Target, a carrier domain-containing protein from Actinomycetes: MTSSTRQSAEELLDLLTTEFGATEGSTAETPFDMMEFDSLVLVEVAVELSRRFGTEVPHEEVQEAGNVTGTVELLKSKGVAV

Starting binder, a nanobody (VHH): QVQLQESGGGLVQAGGSLRLSCAASEHSGDIEVAGWFRQAPGKEREFVAAILWDTGRTYYADSVKGRFTISRDNAKRTQYLQMSSLKPEDTAVYYCAAVVGYYQGGRPIDYYYWGQGTQVTVSS

Folding the sequences together gives this model.
């Protein structure tokens, strides 16, 4: 994993834990389903990712990605320099 | 009101194996995801493993990949964590967790349940 990829995963996990209330003990591998989120949290996360990286990130794709690690891979697939 | 009952913890030598079980009491909801967290002395609680109940898709912390396997038995409403190649660093209280969905007034509502924990101690 490149330095920028690790930083992006750490930043996203940090966002989820500090701003969105992810379950204590969550890591980049924890499924979003276990982070005690309601469905609107992933919508808000997708909006923030779209804004931050300048590309459309639909919340359905974030949900399918499953966790932070999967979401970083999703961003890479959209050509984002993560 | 679901209760989660852990079993299978104990003392084991490094390199050994244990199987943890977590049974959910009778309920009218649908288990959606089940998993384990652990907390070692002096450390914060950390994610260990999870399984999506319907699909069987699994997730593991990097520190346990290749050594731990999570599974479930739908008929028994029970999840299992097979722990192999245990290291002293795996010593912790292991907490099972589950997300159970209910319909209430025609709307799905998810409840998060936690067990009380079972001690796993790995001696060198």

The site is an acidic stretch of the target from Thr23 to Asp38, plus a neighbouring patch from Glu64 to Asn67. The nanobody meets it with its framework and all three CDR loops. Residues belong to the binder unless marked as the target's, and numbering runs sequentially along each chain, without an antibody scheme. Nothing here is measured in a lab: every structure and outcome is a computed prediction. Each variant is built on the baseline, the best design up to that point, and compared with it.

Val33Tyr changes a CDR1 residue that rests against the target's Asp33 and Met34. Judged against the baseline, it confers diminished predicted binding. The ring reaches the target's Pro31 as well, but Leu52 and Trp114 lose their contacts and Glu32 comes close to the target's like-charged Asp33. The bulkier side chain probably shifts how the binder sits.

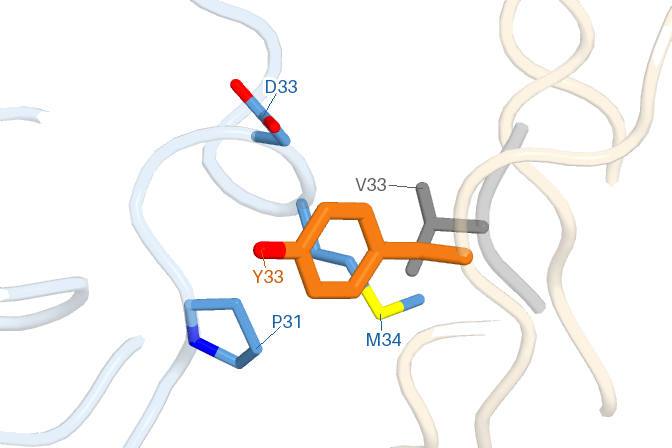
Val33Tyr beside the target's Pro31, Asp33 and Met34, with the old side chain gray, the new one orange and target residues blue. The close-ups each come from a single predicted structure, whose polar contacts are dashed; a bond that most other predictions lack is treated as absent in the text.

Val99Ile alters a CDR3 residue that only grazes the target's Asp33. In this model, the swap appears to leave the binder much worse at binding. No reliable bound structure emerges, so there are no contacts to explain why one extra carbon costs so much.

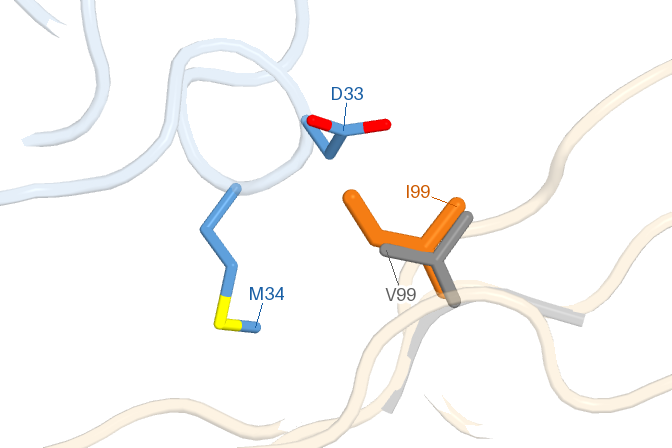
Val99Ile laid onto the baseline's pose, with the target's Asp33 and Met34.

Glu32Lys + Val33Thr + Val99Phe combines those two positions, both near the target's Asp33, with Glu32, which has no lasting contact. It leaves the nanobody a roughly equal binder in prediction, and the baseline stays. Thr33 hydrogen-bonds to the target's Asp33, Lys32 brushes it, and Phe99 lies against both it and the target's Asp38. Leu52 loses its contact, but the contacts do not show why the gains bring no net benefit.

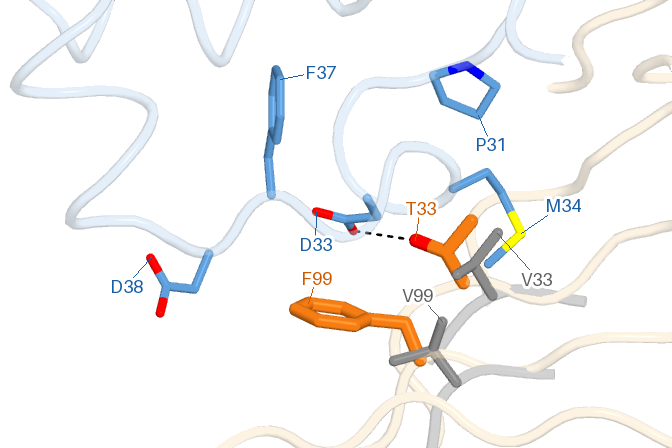
Val33Thr and Val99Phe with the target's Pro31, Asp33, Met34, Phe37 and Asp38.

Val33Ile + Leu52Phe + Tyr112Gln replaces two residues touching the target's Asp33, along with a CDR3 tyrosine that leans on the target's Glu36 and hydrogen-bonds to the backbone of its Phe37. Should the binder carry these swaps, its affinity is expected to fall sharply. The model cannot place it convincingly. Enlarging two neighbours may crowd the site, though no swap is isolated.

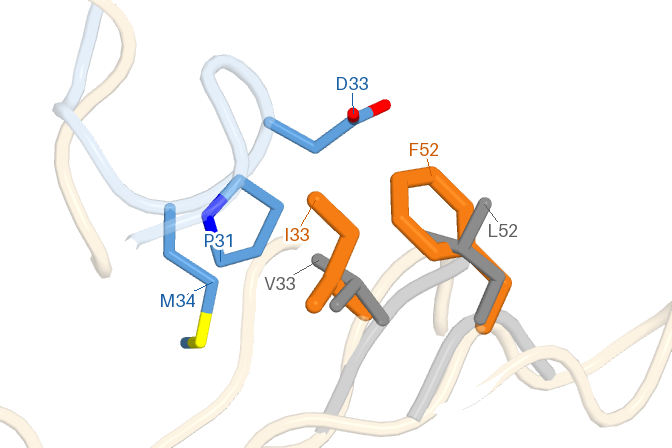
Val33Ile and Leu52Phe laid onto the baseline's pose, with the target's Pro31, Asp33 and Met34.

Glu32Lys + Val33Thr + Tyr112Leu pairs the earlier CDR1 swaps, beside the target's Asp33 and Met34, with another replacement of the tyrosine at its Glu36. Following these swaps, the binder is predicted to bind more tightly, and the variant becomes the baseline. Thr33 keeps valine's shape and contacts while adding a hydrogen bond to the target's Asp33, and Lys32 puts a positive charge nearby. Leu112 still meets the target's Glu36, without tyrosine's hydrogen bond, and Val99 settles against the target's Asp33 and Met34. The CDR1 pair gave no gain alongside Phe99 and Tyr112, so the benefit seems to depend on the combination.

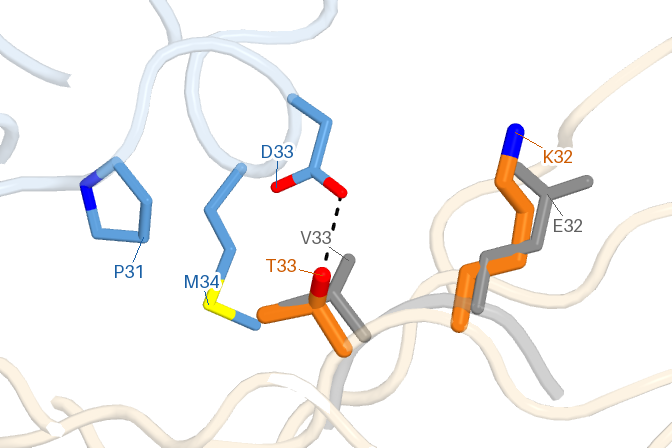
Val33Thr and Glu32Lys with the target's Pro31, Asp33 and Met34.

Gly29Ser + Thr33Asp + Leu112Ala changes a glycine with no regular contact, the threonine bonded to the target's Asp33, and the leucine against its Glu36. With these introduced, predicted affinity drops steeply. Ser29 makes no contact and Ala112 still reaches the target's Glu36, but position 33 now sets one aspartate against another. Repulsion in place of a hydrogen bond is a likely contributor.

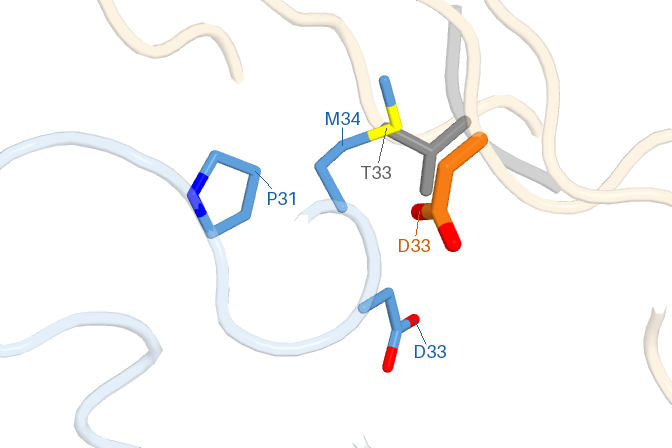
Thr33Asp with the target's Pro31, Asp33 and Met34.

Thr33Arg + Arg57Met + Leu112Asn again changes the residues at the target's Asp33 and Glu36, plus a CDR2 arginine bonded to the backbone of its Glu64. Relative to the baseline, the set confers greatly diminished predicted binding. No dependable complex forms in the model. Arginine complements an aspartate in charge but may be too long for position 33, and the other swaps could contribute too.

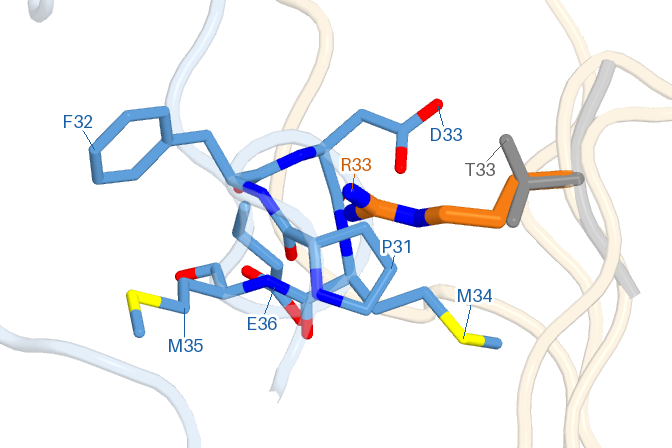
Thr33Arg laid onto the baseline's pose, with the target's residues from Pro31 to Glu36.

Gly35Pro + Tyr59Ile + Val99Ile alters a glycine skimming the target's Met34, a CDR2 tyrosine covering its Pro31 and Asn67, and the valine against its Asp33 and Met34. The modelled binder appears far worse at binding, and its position is unresolved. Val99Ile was already costly alone, and proline may also distort the backbone at position 35.

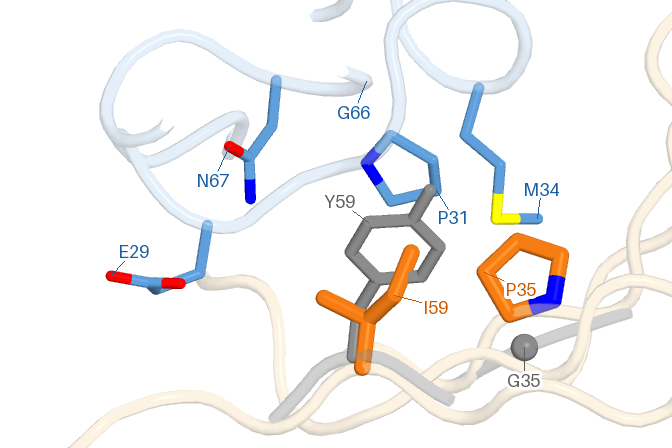
Tyr59Ile and Gly35Pro laid onto the baseline's pose, with the target's Glu29, Pro31, Met34, Gly66 and Asn67.

Thr33Arg + Tyr59Arg + Val99Arg puts arginine at three positions that together cover the target's Pro31, Asp33, Met34 and Asn67. This leaves a much weaker predicted binder, with no trustworthy placement. Although the target is acidic, long charged side chains probably fit poorly at these close contacts.

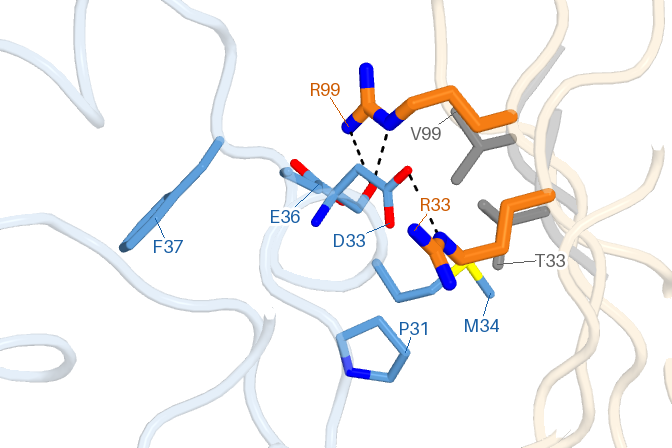
Thr33Arg and Val99Arg with the target's Pro31, Asp33, Met34, Glu36 and Phe37.

Thr33Asn + Val99Ser + Tyr111Ala changes two residues against the target's Asp33 and Met34, and a CDR3 tyrosine without a settled contact. Should the binder carry them, its computed affinity will fall a long way. Asn33 preserves the hydrogen bond, so that bond is not enough by itself. Ser99 loses the target's Met34 and only brushes its Asp33, which suggests that lost nonpolar contact is part of the cost.

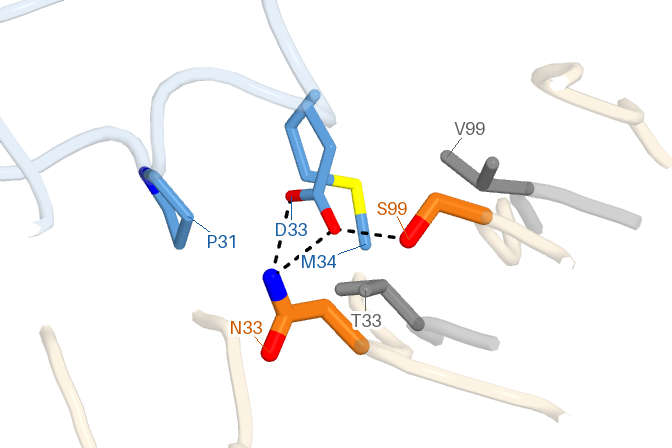
Thr33Asn and Val99Ser with the target's Pro31, Asp33 and Met34.

Lys32Leu + Thr33Val + Val99Glu replaces three residues around the target's Asp33: the lysine grazing it, the threonine bonded to it and the valine resting on it. Following this, the binder is expected to bind far less tightly. Leu32 loses touch, Val33 cannot form the hydrogen bond, and Glu99 brings a negative charge up to the aspartate. Each plausibly makes the surroundings less suited to a carboxylate.

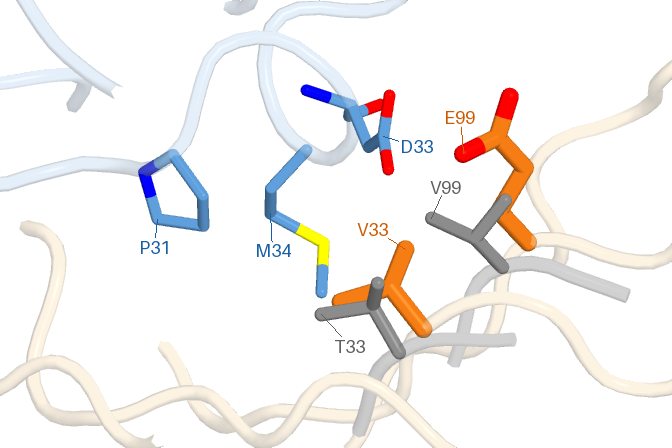
Thr33Val and Val99Glu with the target's Pro31, Asp33 and Met34.

Ala34Met + Val99Phe + Gly101Arg enlarges an alanine just reaching the target's Met34, the valine against its Asp33 and Met34, and a CDR3 glycine with no stable contact. With these in place, predicted affinity rises, and the variant becomes the baseline. Phe99 spans the target's Asp33, Glu36 and Asp38, while the binder's Phe37 and Leu112 gain contact with the target's Met34. The new methionine and arginine touch the target only lightly, and Asp110 ends up near the target's like-charged Asp38. The ring's broad coverage is a plausible source of the gain, but it is not isolated, and Phe99 brought no net gain in its earlier combination.

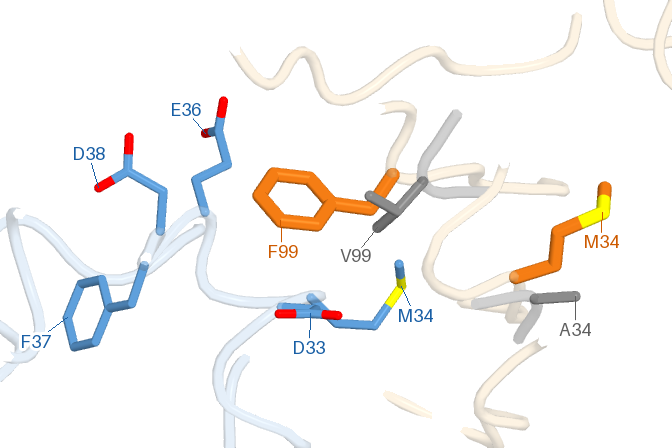
Val99Phe and Ala34Met with the target's Asp33, Met34, Glu36, Phe37 and Asp38.

Thr33Asn + Phe99Leu + Leu112Phe changes the hydrogen-bond partner of the target's Asp33, the ring spanning its Asp33, Glu36 and Asp38, and the leucine against its Met34 and Glu36. Against the baseline, these confer strongly diminished modelled binding. Phe112 keeps leucine's contacts, but Asn33 makes no hydrogen bond this time, Leu99 reaches only the target's Asp33, and Arg57 loses its backbone bonds. The weakened hold around the target's Asp33 to Asp38 probably matters.

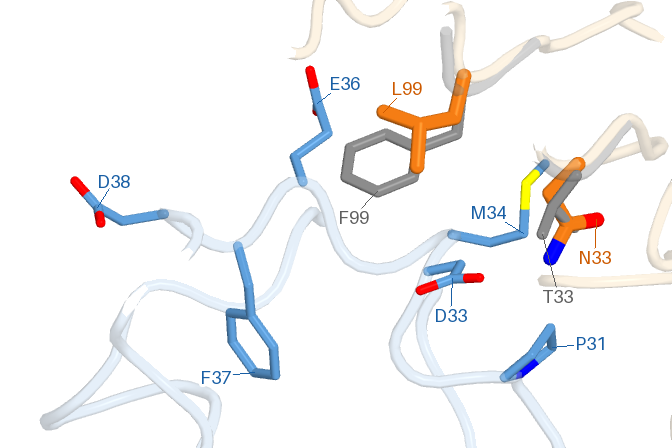
Thr33Asn and Phe99Leu with the target's Pro31, Asp33, Met34, Glu36, Phe37 and Asp38.

Lys32Leu + Phe99Leu + Asp110Lys replaces the lysine near the target's Asp33, the same ring, and the aspartate lying against the target's Asp38. In this model, the binder appears much worse at binding. Lys110 removes the like-charge pairing but hardly reaches the target's Asp38, and Leu99 again touches only its Asp33. Any electrostatic relief seems to be outweighed by the lost contact.

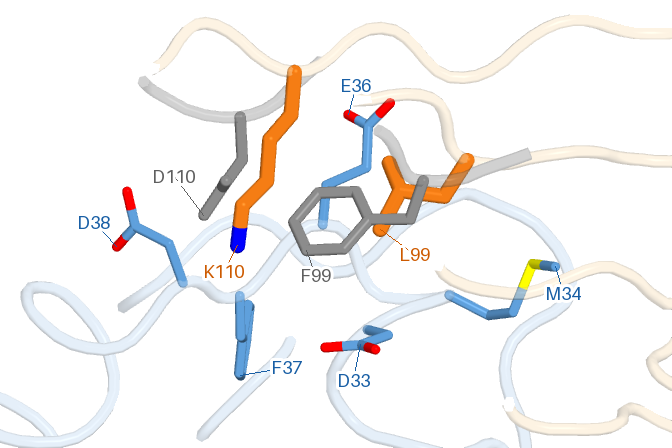
Phe99Leu and Asp110Lys with the target's Asp33, Met34, Glu36, Phe37 and Asp38.

Ala50Val + Phe99Ala + Asp110Glu alters a CDR2 alanine against the target's Pro31 and the two CDR3 residues that meet its Asp38. The swaps leave a far weaker binder by prediction, and the model settles on no bound arrangement. Removing the ring may leave a gap, and valine may crowd the target's proline, but the effects cannot be separated.

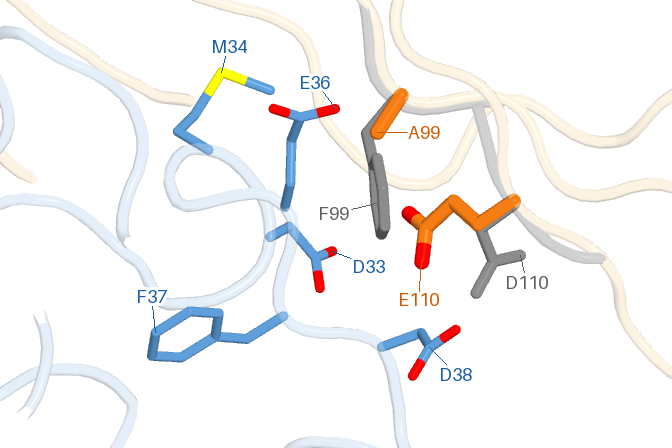
Phe99Ala and Asp110Glu laid onto the baseline's pose, with the target's Asp33, Met34, Glu36, Phe37 and Asp38.

Lys32Leu + Met34Ala + Phe99Glu changes two CDR1 residues in light contact with the target's Asp33 and Met34, together with the ring at 99. Should the binder carry this set, its predicted affinity will plunge. Leu32 loses contact and Ala34 touches as lightly as methionine did. Glu99 gives up the target's Glu36 and Asp38 and faces its Asp33, so repulsion probably adds to the loss of coverage.

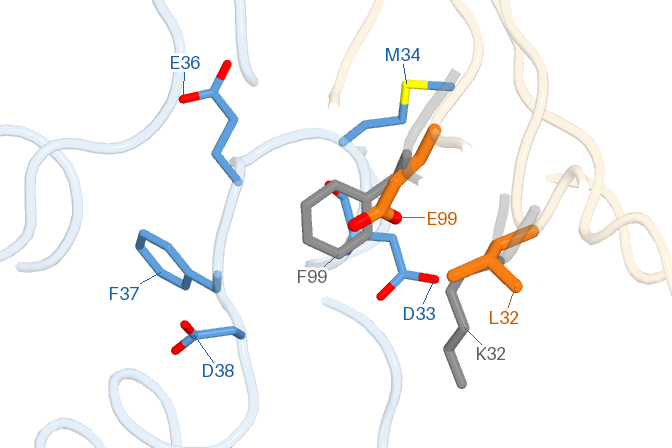
Phe99Glu and Lys32Leu with the target's Asp33, Met34, Glu36, Phe37 and Asp38.

Tyr111Glu replaces a CDR3 residue that has no persistent contact with the target. Following this swap, the binder is predicted to bind more tightly, and the variant becomes the baseline. Glu111 only skims the target's Glu36, an unlikely source of attraction. Its neighbour Leu112, however, gains a backbone hydrogen bond with that residue and reaches the target's Thr23, while Phe99 adds contact with the target's Phe37. The benefit is probably indirect, through better seating of CDR3.

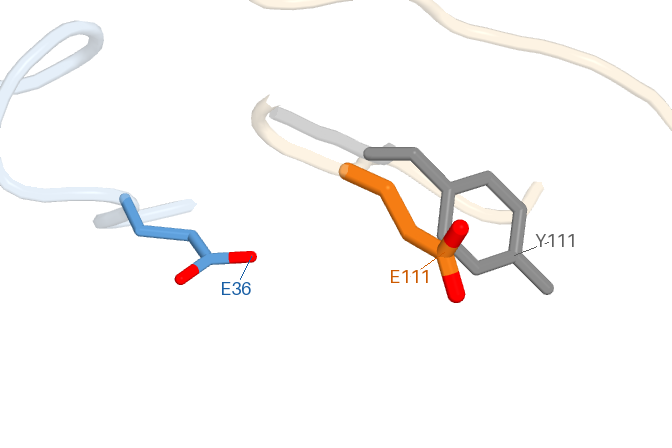
Tyr111Glu with the target's Glu36.

Leu52Ala + Tyr59Ser + Phe99Leu shrinks a leucine that no longer touches the target, the tyrosine over the target's Pro31, Gly66 and Asn67, and the ring at 99. With these introduced, computed affinity falls heavily. Ser59 merely brushes the target's Glu29 and Pro31, Leu99 retains only its Asp33, and Asp110 leaves its Asp38. Losing both aromatic surfaces is the likely cause.

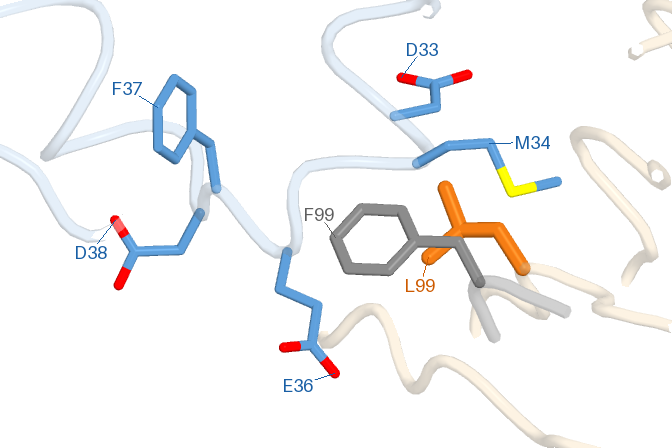
Phe99Leu with the target's Asp33, Met34, Glu36, Phe37 and Asp38.

Arg57Lys changes the arginine that hydrogen-bonds to the backbone of the target's Glu64 and Ala65. Judged against the baseline, it confers essentially no change in predicted binding, and Arg57 is kept. Lys57 makes no lasting contact, and Tyr59 loses touch with the target's Gly66. Those hydrogen bonds therefore seem to add little, at least while the positive charge remains.

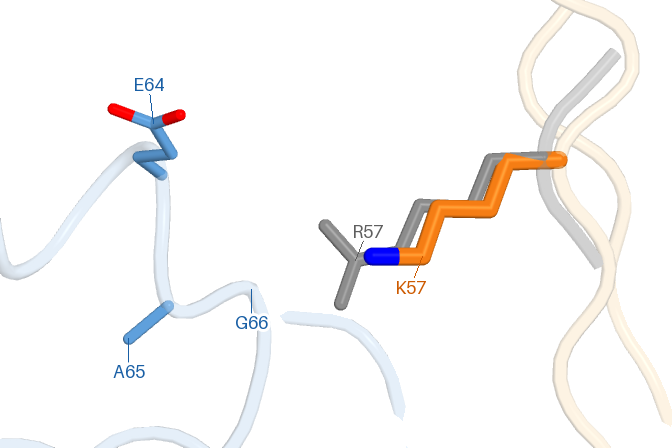
Arg57Lys with the target's Glu64, Ala65 and Gly66.

The best design overall carries Glu32Lys + Val33Thr + Ala34Met + Val99Phe + Gly101Arg + Tyr111Glu + Tyr112Leu. It is predicted to bind far better than the starting nanobody, and its interface is modelled with confidence.

Final sequence: QVQLQESGGGLVQAGGSLRLSCAASEHSGDIKTMGWFRQAPGKEREFVAAILWDTGRTYYADSVKGRFTISRDNAKRTQYLQMSSLKPEDTAVYYCAAFVRYYQGGRPIDELYWGQGTQVTVSS

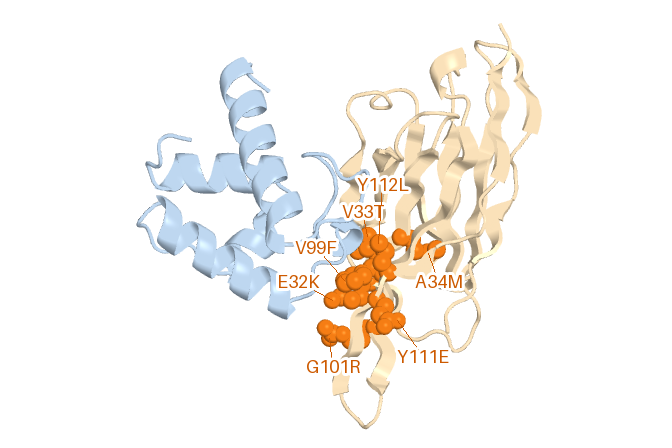
The whole final complex, with the target pale blue, the binder pale orange and side chains that differ from the start as orange spheres.

The predictions favor a close fit around the target's Pro31, Asp33 and Met34 that continues along its Glu36 to Asp38. Position 33 does best with a compact hydrogen-bond donor, threonine, and position 99 with a phenylalanine ring. Position 112 suits a medium-sized nonpolar leucine against the target's Thr23, Met34 and Glu36. These preferences, like Lys32, Met34 and Arg101 in the binder, come from combined swaps. Only glutamate at 111 shows a predicted gain on its own, apparently by helping its neighbours.

The favored designs also keep small Ala50 and aromatic Tyr59 on the target's Pro31. Framework residues Phe37, Arg45, Phe47 and Trp114 hold the target's stretch from Thr23 to Pro31, and Lys65 forms a salt bridge with its Glu29, though none of these is varied. Position 57 accepts arginine or lysine.

The predictions argue against bulk at 33, isoleucine at 99, trading the ring at 99 for smaller side chains, and acidic residues at either position, where they face the target's Asp33. Charge alone is a poor guide on this acidic surface: variants with arginine at the central contacts fare badly, while the best design tolerates Asp62 and Asp110 near like charges on the target.